User: What surface does this nanobody cover on its target, a transposase?

Target: MSAPIVVHHSAPTGGRVVTINGEMVGLVHDDHGLIELLRRAGVYDAEHCLDDPHWIEWHGGPAHRYEAA

Starting binder: QVQLQESGGGLVQPGGSLRLSCAASGRISSDYAMSWFRQAPGKEREFVAVASNIANFLFYADSVQGRFTVSRDDAKNTVYLQMNSLKPEDTAVYYCAIRDLTKSSDDYDYWGQGTQVTVSS

Here is the predicted structure of the unmutated complex.
Amino acid sequence: MSAPIVVHHSAPTGGRVVTINGEMVGLVHDDHGLIELLRRAGVYDAEHCLDDPHWIEWHGGPAHRYEAA
Amino acid sequence: QVQLQESGGGLVQPGGSLRLSCAASGRISSDYAMSWFRQAPGKEREFVAVASNIANFLFYADSVQGRFTVSRDDAKNTVYLQMNSLKPEDTAVYYCAIRDLTKSSDDYDYWGQGTQVTVSS
Repeated sequence: MSAPIVVHHSAPTGGRVVTINGEMVGLVHDDHGLIELLRRAGVYDAEHCLDDPHWIEWHGGPAHRYEAA
Repeated sequence: QVQLQESGGGLVQPGGSLRLSCAASGRISSDYAMSWFRQAPGKEREFVAVASNIANFLFYADSVQGRFTVSRDDAKNTVYLQMNSLKPEDTAVYYCAIRDLTKSSDDYDYWGQGTQVTVSS
């Protein structure tokens, strides 16, 4: 079963698109921005979810990195 | 103010099912999450499931994933927790809570009084 939250590869201008259940919910530029976006979406204990593969998949690049591709 | 009332708790044998309901009344923000938490005697309250109106997001604690389903009925301002394949370790008081997602705080603003679920042979 795939994770509901996907952090996609870095955009050419920097940052990473985030989808929940395939729906774009925002663009984030660091872990703080990701945590705030997930909190806004209702995620419980968002800062502890970033490395939980049941919750989040990091596509196309390493977790916690947001530099332009 | 929002008031929450849980119902549907009770005594059930292992392997059984229960359906909890939580009815909300009062004014709810435009963006909100309704969650279920539970607390067994002598333990800290733990998260069970959340239904957010953002992206129709549903999320479950690992301990209940695959066995519990959370859902919402917006016409009734009600959230449900369908609990299947119940185990003795699911025994707890179950609480419904609402979080206002327009705020920066992680706090759940309103809580119900809880409904007891007991899974015993």

Expert: It covers the end of a helix at target R39 to A41, the following loop through Y44, and a neighbouring hydrophobic patch around I20 and W55. The binder's CDR2 lies over that patch, its CDR3 meets target R39 and G42, and its framework F37 and F47 rest against target Y44. Numbering is sequential along each chain. Every structure here, and every gain, loss or tie, is a computed estimate rather than a measurement.

User: Binder D31 forms a salt bridge with target R40, and binder F59 packs on target W55. Are D31N and F59Y together tolerated without loss of predicted affinity?

Expert: Yes, predicted affinity even improves, and this mutant becomes the incumbent. N31 makes no lasting contact, while Y59 keeps target W55 and adds C49. The salt bridge seems dispensable, though neither substitution can be credited alone.

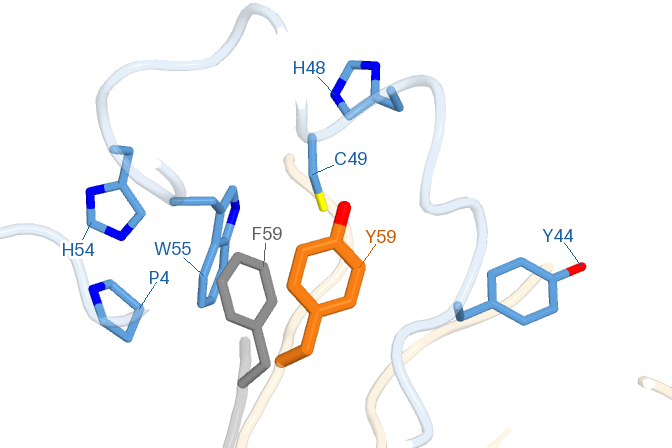
F59Y near target C49 and W55, with the old side chain gray, the new one orange and target residues blue. Here and below, any dashes link polar atoms that lie close in one sampled model; the text follows the consensus of the predictions, so the two can differ.

User: Binder F57 packs on target P4, I5, I20, V43 and W55, while binder S104 has no steady contact. State whether F57K with S104D is favourable or unfavourable for predicted binding.

Expert: Strongly unfavourable, with no reliable pose predicted. Burying lysine's charge in a hydrophobic patch is a likely cause, though S104D may contribute.

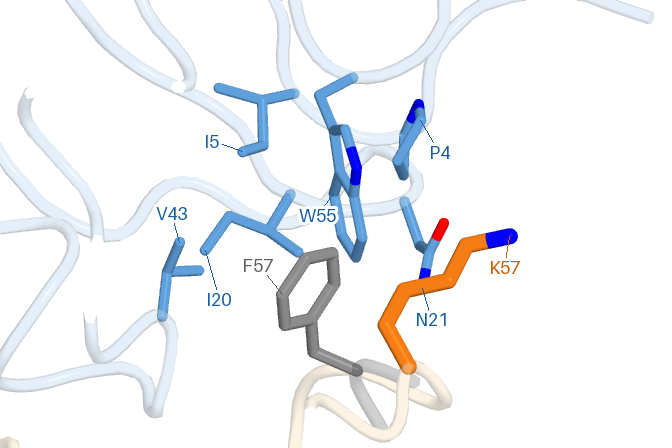
F57K among target P4, I5, I20, V43 and W55.

User: Binder V50 grazes target G42, and binder S52 hydrogen-bonds to the backbone of target A41. Does V50A with S52Y confer improved recognition in the model?

Expert: No, predicted recognition worsens sharply, and the binder has no convincing placement. Tyrosine may be too bulky where serine approaches the target backbone, but V50A is not tested separately.

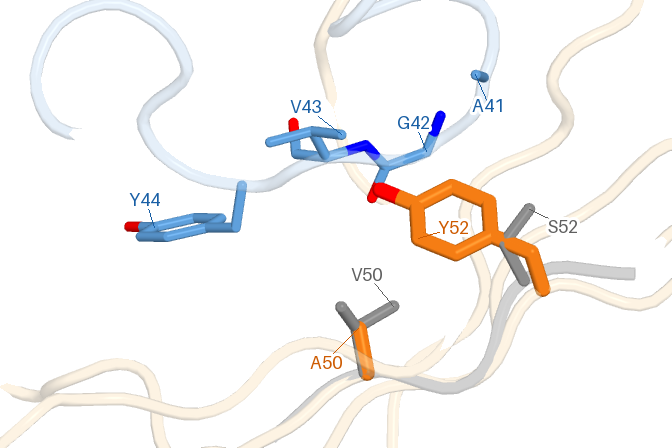
S52Y and V50A, overlaid on the incumbent's pose, near target A41 to Y44.

User: Return to binder F57, in the patch around target I20 and V43. Rate F57W: helps, hurts, or neutral?

Expert: It hurts predicted binding badly, leaving no dependable pose. Tryptophan is also hydrophobic and aromatic, so its greater size or different shape is probably the difficulty.

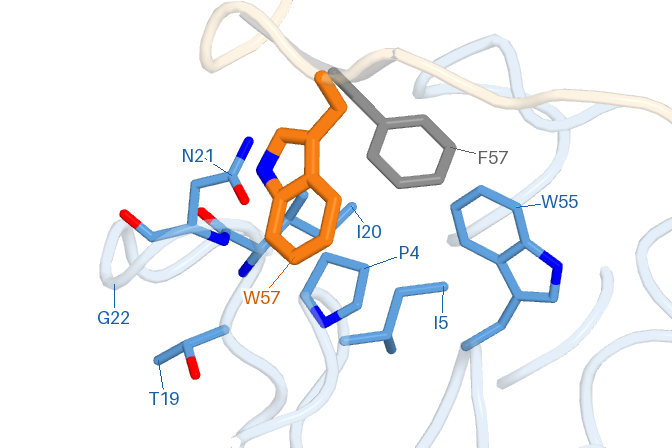
F57W, overlaid on the incumbent's pose, near target P4, I5, I20 and W55.

User: Binder L58 brushes target W55, and binder D106 forms a salt bridge with target R39. Are L58H and D106G tolerated without loss of predicted affinity?

Expert: No, predicted affinity falls. H58 still just brushes target W55, whereas G106 has no steady contact. Losing the link to R39 is the likelier cost, although glycine could also loosen CDR3.

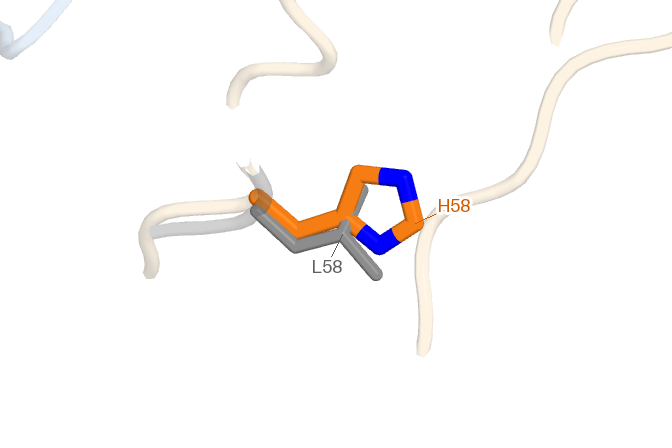
L58H, with no target residue close enough to draw.

User: Binder A55 packs on target I20 and E23, and both it and binder N56 make backbone hydrogen bonds to target N21. Is A55N with N56T favourable or unfavourable?

Expert: Very unfavourable in the prediction, which settles on no clear pose. This turn of CDR2 lies close to the target, so a larger polar residue at 55 or a branched one at 56 might disturb its fit.

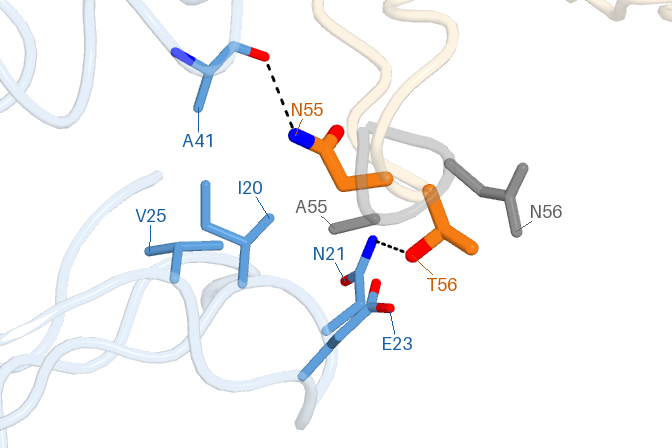
A55N and N56T beside target I20, N21 and E23.

User: Binder Y59 packs on target C49 and W55. Does Y59V confer improved recognition?

Expert: No, modelled recognition is far worse, with no trustworthy pose. Valine is short and branches next to the backbone, so it probably cannot reach across target W55 as the ring does.

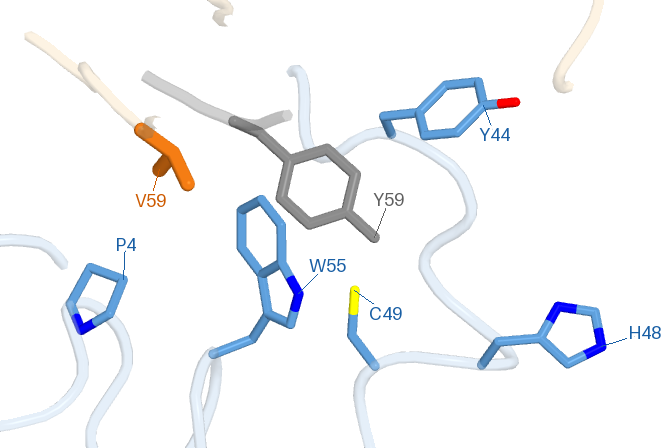
Y59V near target Y44, C49 and W55.

User: Binder S104 has no steady partner on the target. Rate S104T: helps, hurts, or neutral?

Expert: Neutral for predicted binding, so the incumbent stays. T104 just reaches target R40, while binder Y60 loses its packing on target W55. An extra methyl group at the edge of the interface apparently matters little.

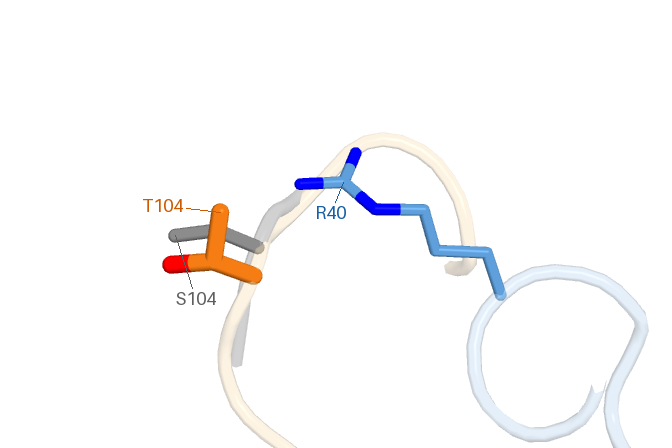
S104T beside target R40.

User: Binder F57 still lies in the patch around target I20 and V43, and binder Y59 against target C49 and W55. Are F57L and Y59F tolerated without loss of predicted affinity?

Expert: Yes, and predicted affinity rises, making this the incumbent. L57 packs on just I20 and V43 of the target, F59 covers V43, Y44 and W55, and binder Y108 loses its contact with target Y44. The smaller leucine may let its neighbour settle differently, so fit could matter more than breadth of contact. The gain belongs to the pair.

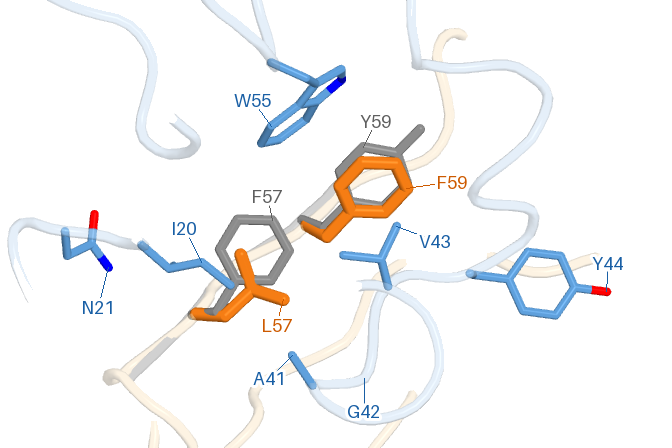
F57L and Y59F among target I20, V43, Y44 and W55.

User: Binder L58 skims target W55, and binder D106 pairs with target R39. State whether L58R with D106Q is favourable or unfavourable.

Expert: Neither; the prediction looks neutral, and the pair is not kept. R58 still only skims target W55, Q106 hydrogen-bonds to and packs on target R39, and binder L57 gains target G42. Set beside the glycine mutant, this suggests that 106 benefits from engaging R39 but need not be charged, although position 58 changes in both.

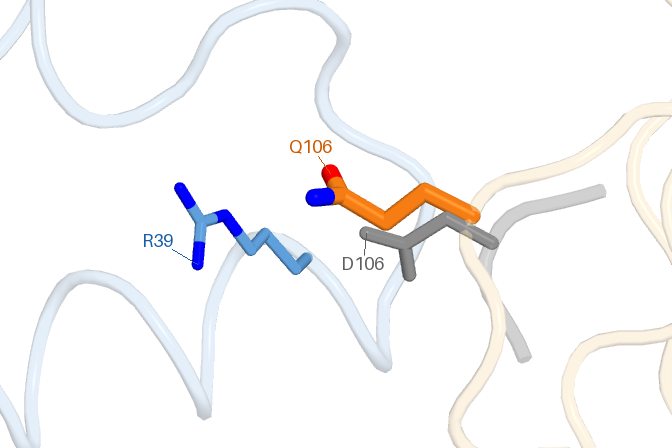
D106Q beside target R39.

User: Binder A55 sits against target I20 and E23, its backbone bonded to N21, and binder S104 now grazes target R40. Does A55L with S104D confer improved recognition?

Expert: No, predicted recognition drops steeply, and no credible pose emerges. Both larger residues tried at 55 fare badly, consistent with a tight space. However, S104D also appears in two poor mutants, so the cause remains uncertain.

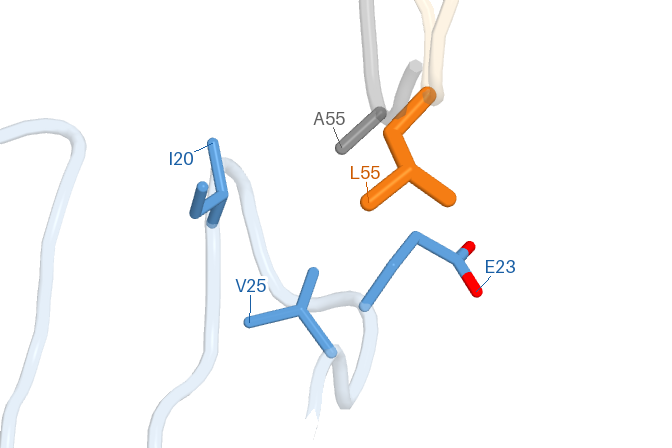
A55L facing target I20, E23 and V25.

User: Binder S52 bonds to the backbone of target A41, and binder F59 covers target V43, Y44 and W55. Rate S52M with F59N.

Expert: It hurts greatly in the model, which cannot place the binder with confidence. Methionine lacks serine's hydroxyl and, like tyrosine, needs more room. Asparagine may also be too short at 59.

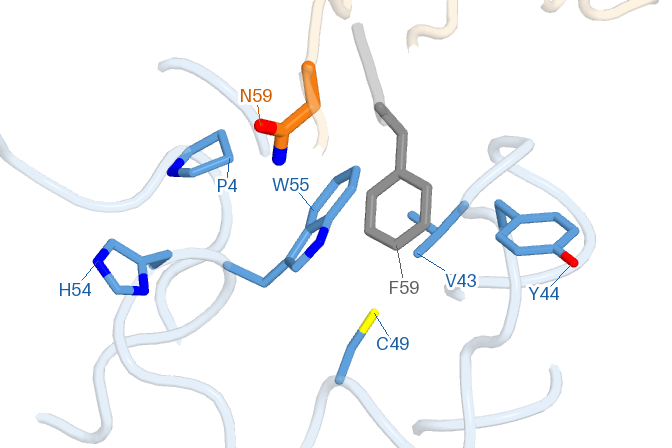
F59N near target V43, Y44 and W55.

User: Binder V50 lightly touches target G42, and binder L101 packs on it. Are V50G and L101A tolerated without loss of predicted affinity?

Expert: No, the predicted loss is large and the pose uncertain. Target G42 has no side chain, so the binder must supply the bulk for close packing. Shrinking both neighbours plausibly leaves a gap.

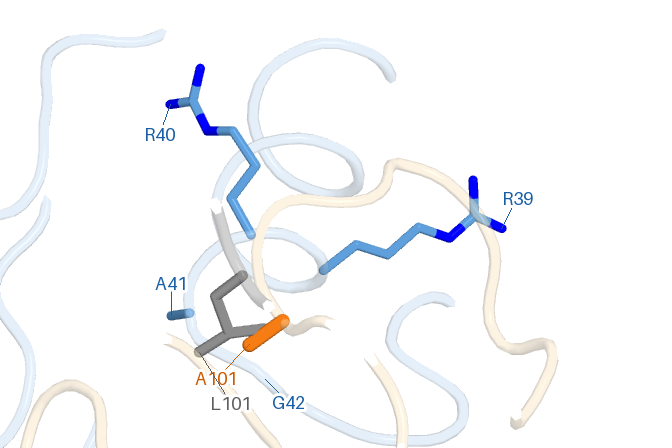
L101A near target R39 to G42.

User: Besides binder L101 on target G42, binder K103 makes slight contact with target R40. Is L101G with K103L favourable or unfavourable?

Expert: Markedly unfavourable by prediction, without a well-defined pose. Trimming L101 again accompanies a large loss, which supports a role in covering G42, though it never changes alone.

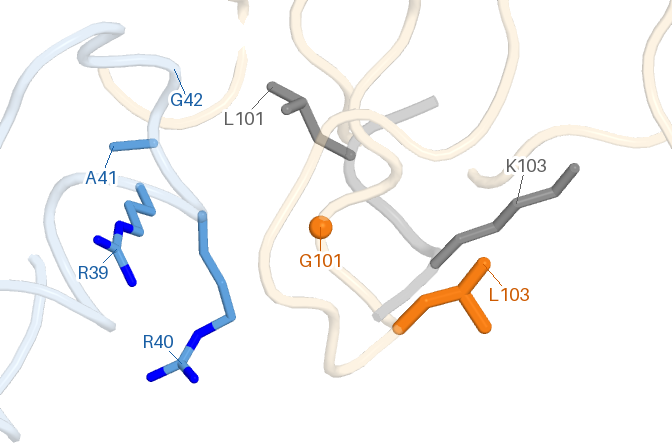
L101G and K103L near target R39 to G42.

User: Binder F59 rests on target V43, Y44 and W55. Does F59Q confer improved recognition?

Expert: Yes, predicted recognition improves, and this mutant takes over as incumbent. Q59 still packs on target Y44 and W55, and it adds a hydrogen bond to the Y44 backbone. Glutamine seems long enough to lie along the rings while its amide reaches a polar partner that phenylalanine cannot satisfy.

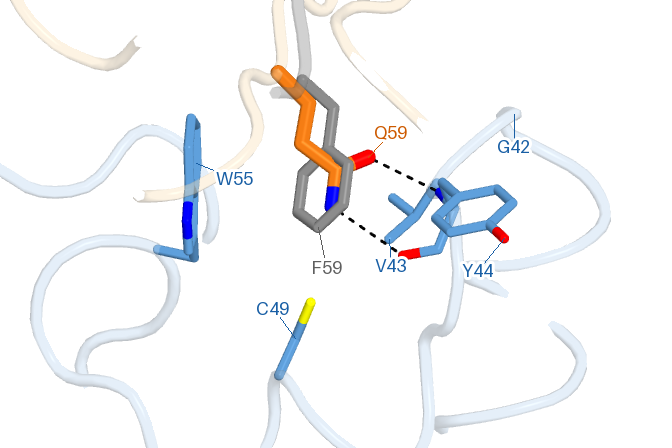
F59Q beside target V43, Y44 and W55.

User: Binder S29, in CDR1, has no lasting contact with the target. Rate S29A.

Expert: Predicted to be neutral, and it is not carried forward. A29 makes no steady contact either, so the lost hydroxyl probably has no role at the interface.

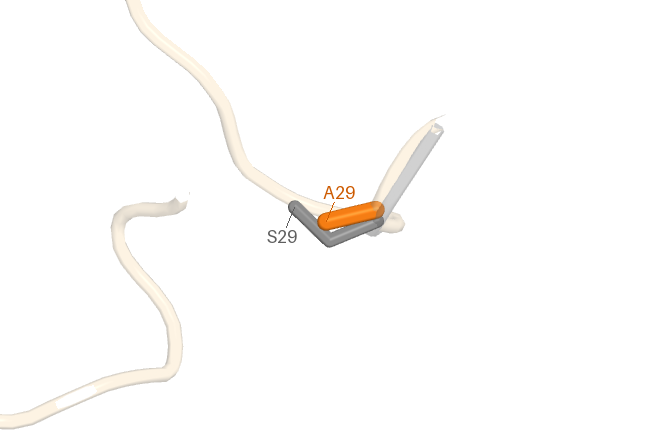
S29A, with no target residue within drawing range.

User: Binder L57 packs on target I20 and V43, while binder Q59 bonds to target Y44 and lies against it and W55. Are L57E and Q59F tolerated without loss of predicted affinity?

Expert: No, predicted affinity falls a long way, and no reliable pose remains. Reverting to F59 gives up the previous gain, but an earlier incumbent carries that residue. Glutamate is therefore the main suspect, probably because it puts charge against hydrophobic side chains.

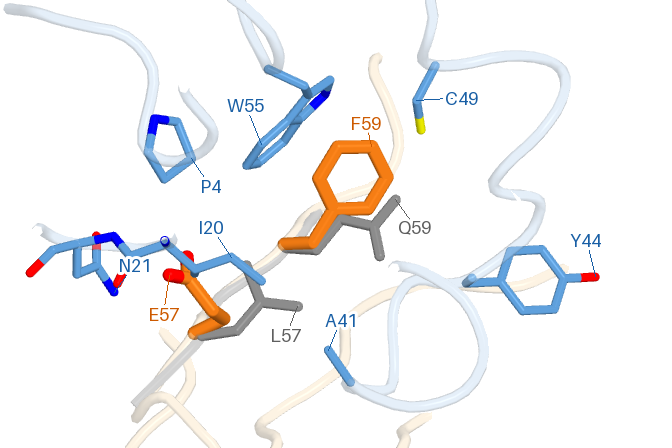
L57E and Q59F, overlaid on the incumbent's pose, near target I20, Y44 and W55.

User: Binder N56 makes a backbone hydrogen bond to target N21, and binder Q59 engages target Y44 and W55. State whether N56T with Q59L is favourable or unfavourable.

Expert: Heavily unfavourable for predicted binding. T56 keeps its bond, but binder A55 loses its own to target N21. L59 packs on target P4, V43 and W55 and gives up Y44. Elsewhere, binder F47 gains target W55, L57 gains G42, and D62 hydrogen-bonds to H54. These additions apparently cannot offset the lost bonds, though the two substitutions' effects cannot be separated.

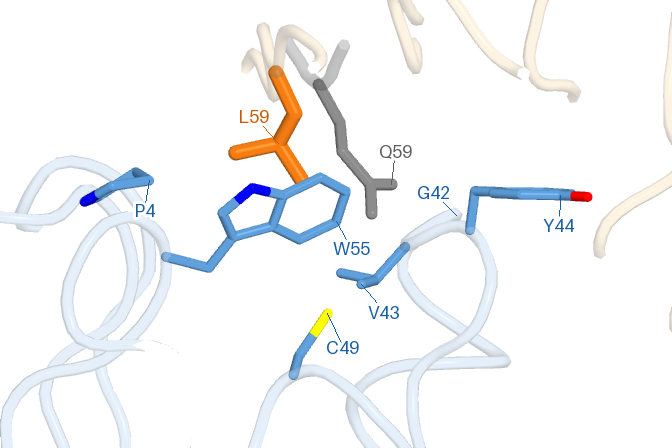
Q59L among target P4, V43, Y44 and W55.

User: Which design is best overall, and what does this target want from a binder?

Expert: The best carries D31N, F57L and F59Q. It is predicted to bind far better than the starting nanobody, with a moderately confident interface.

Final binder: QVQLQESGGGLVQPGGSLRLSCAASGRISSNYAMSWFRQAPGKEREFVAVASNIANLLQYADSVQGRFTVSRDDAKNTVYLQMNSLKPEDTAVYYCAIRDLTKSSDDYDYWGQGTQVTVSS

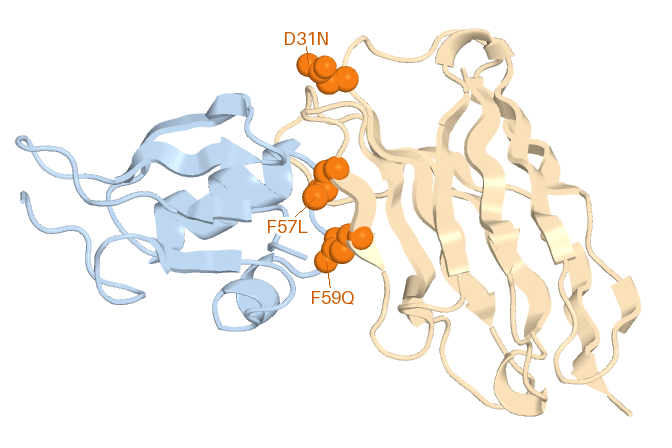
The final complex, with the target pale blue, the binder pale orange and side chains that differ from the start as orange spheres.

The predictions favour a closely fitted CDR2. Binder position 57 suits a medium-sized hydrophobic residue, such as leucine, against target I20 and V43. Position 59 does best with glutamine, which packs on target W55 and bonds to the Y44 backbone, though phenylalanine and tyrosine also serve. Small S52 and A55, together with N56, hold hydrogen bonds to target A41 and N21.

Around that core, the predictions favour keeping binder L101 over target G42 and a polar side chain at 106 that reaches target R39. Binder F37 and F47 on target Y44, I54 on A41, R99 on the R39 backbone and Q65 on H54 also form part of the modelled interface, but go untested.

The clearest things to avoid are tryptophan at 57 and valine at 59. On the weaker evidence of paired substitutions, the predictions also disfavour charge at 57, bulk at 52 or 55, threonine at 56, aspartate at 104, and shrinking 50, 101 or 106.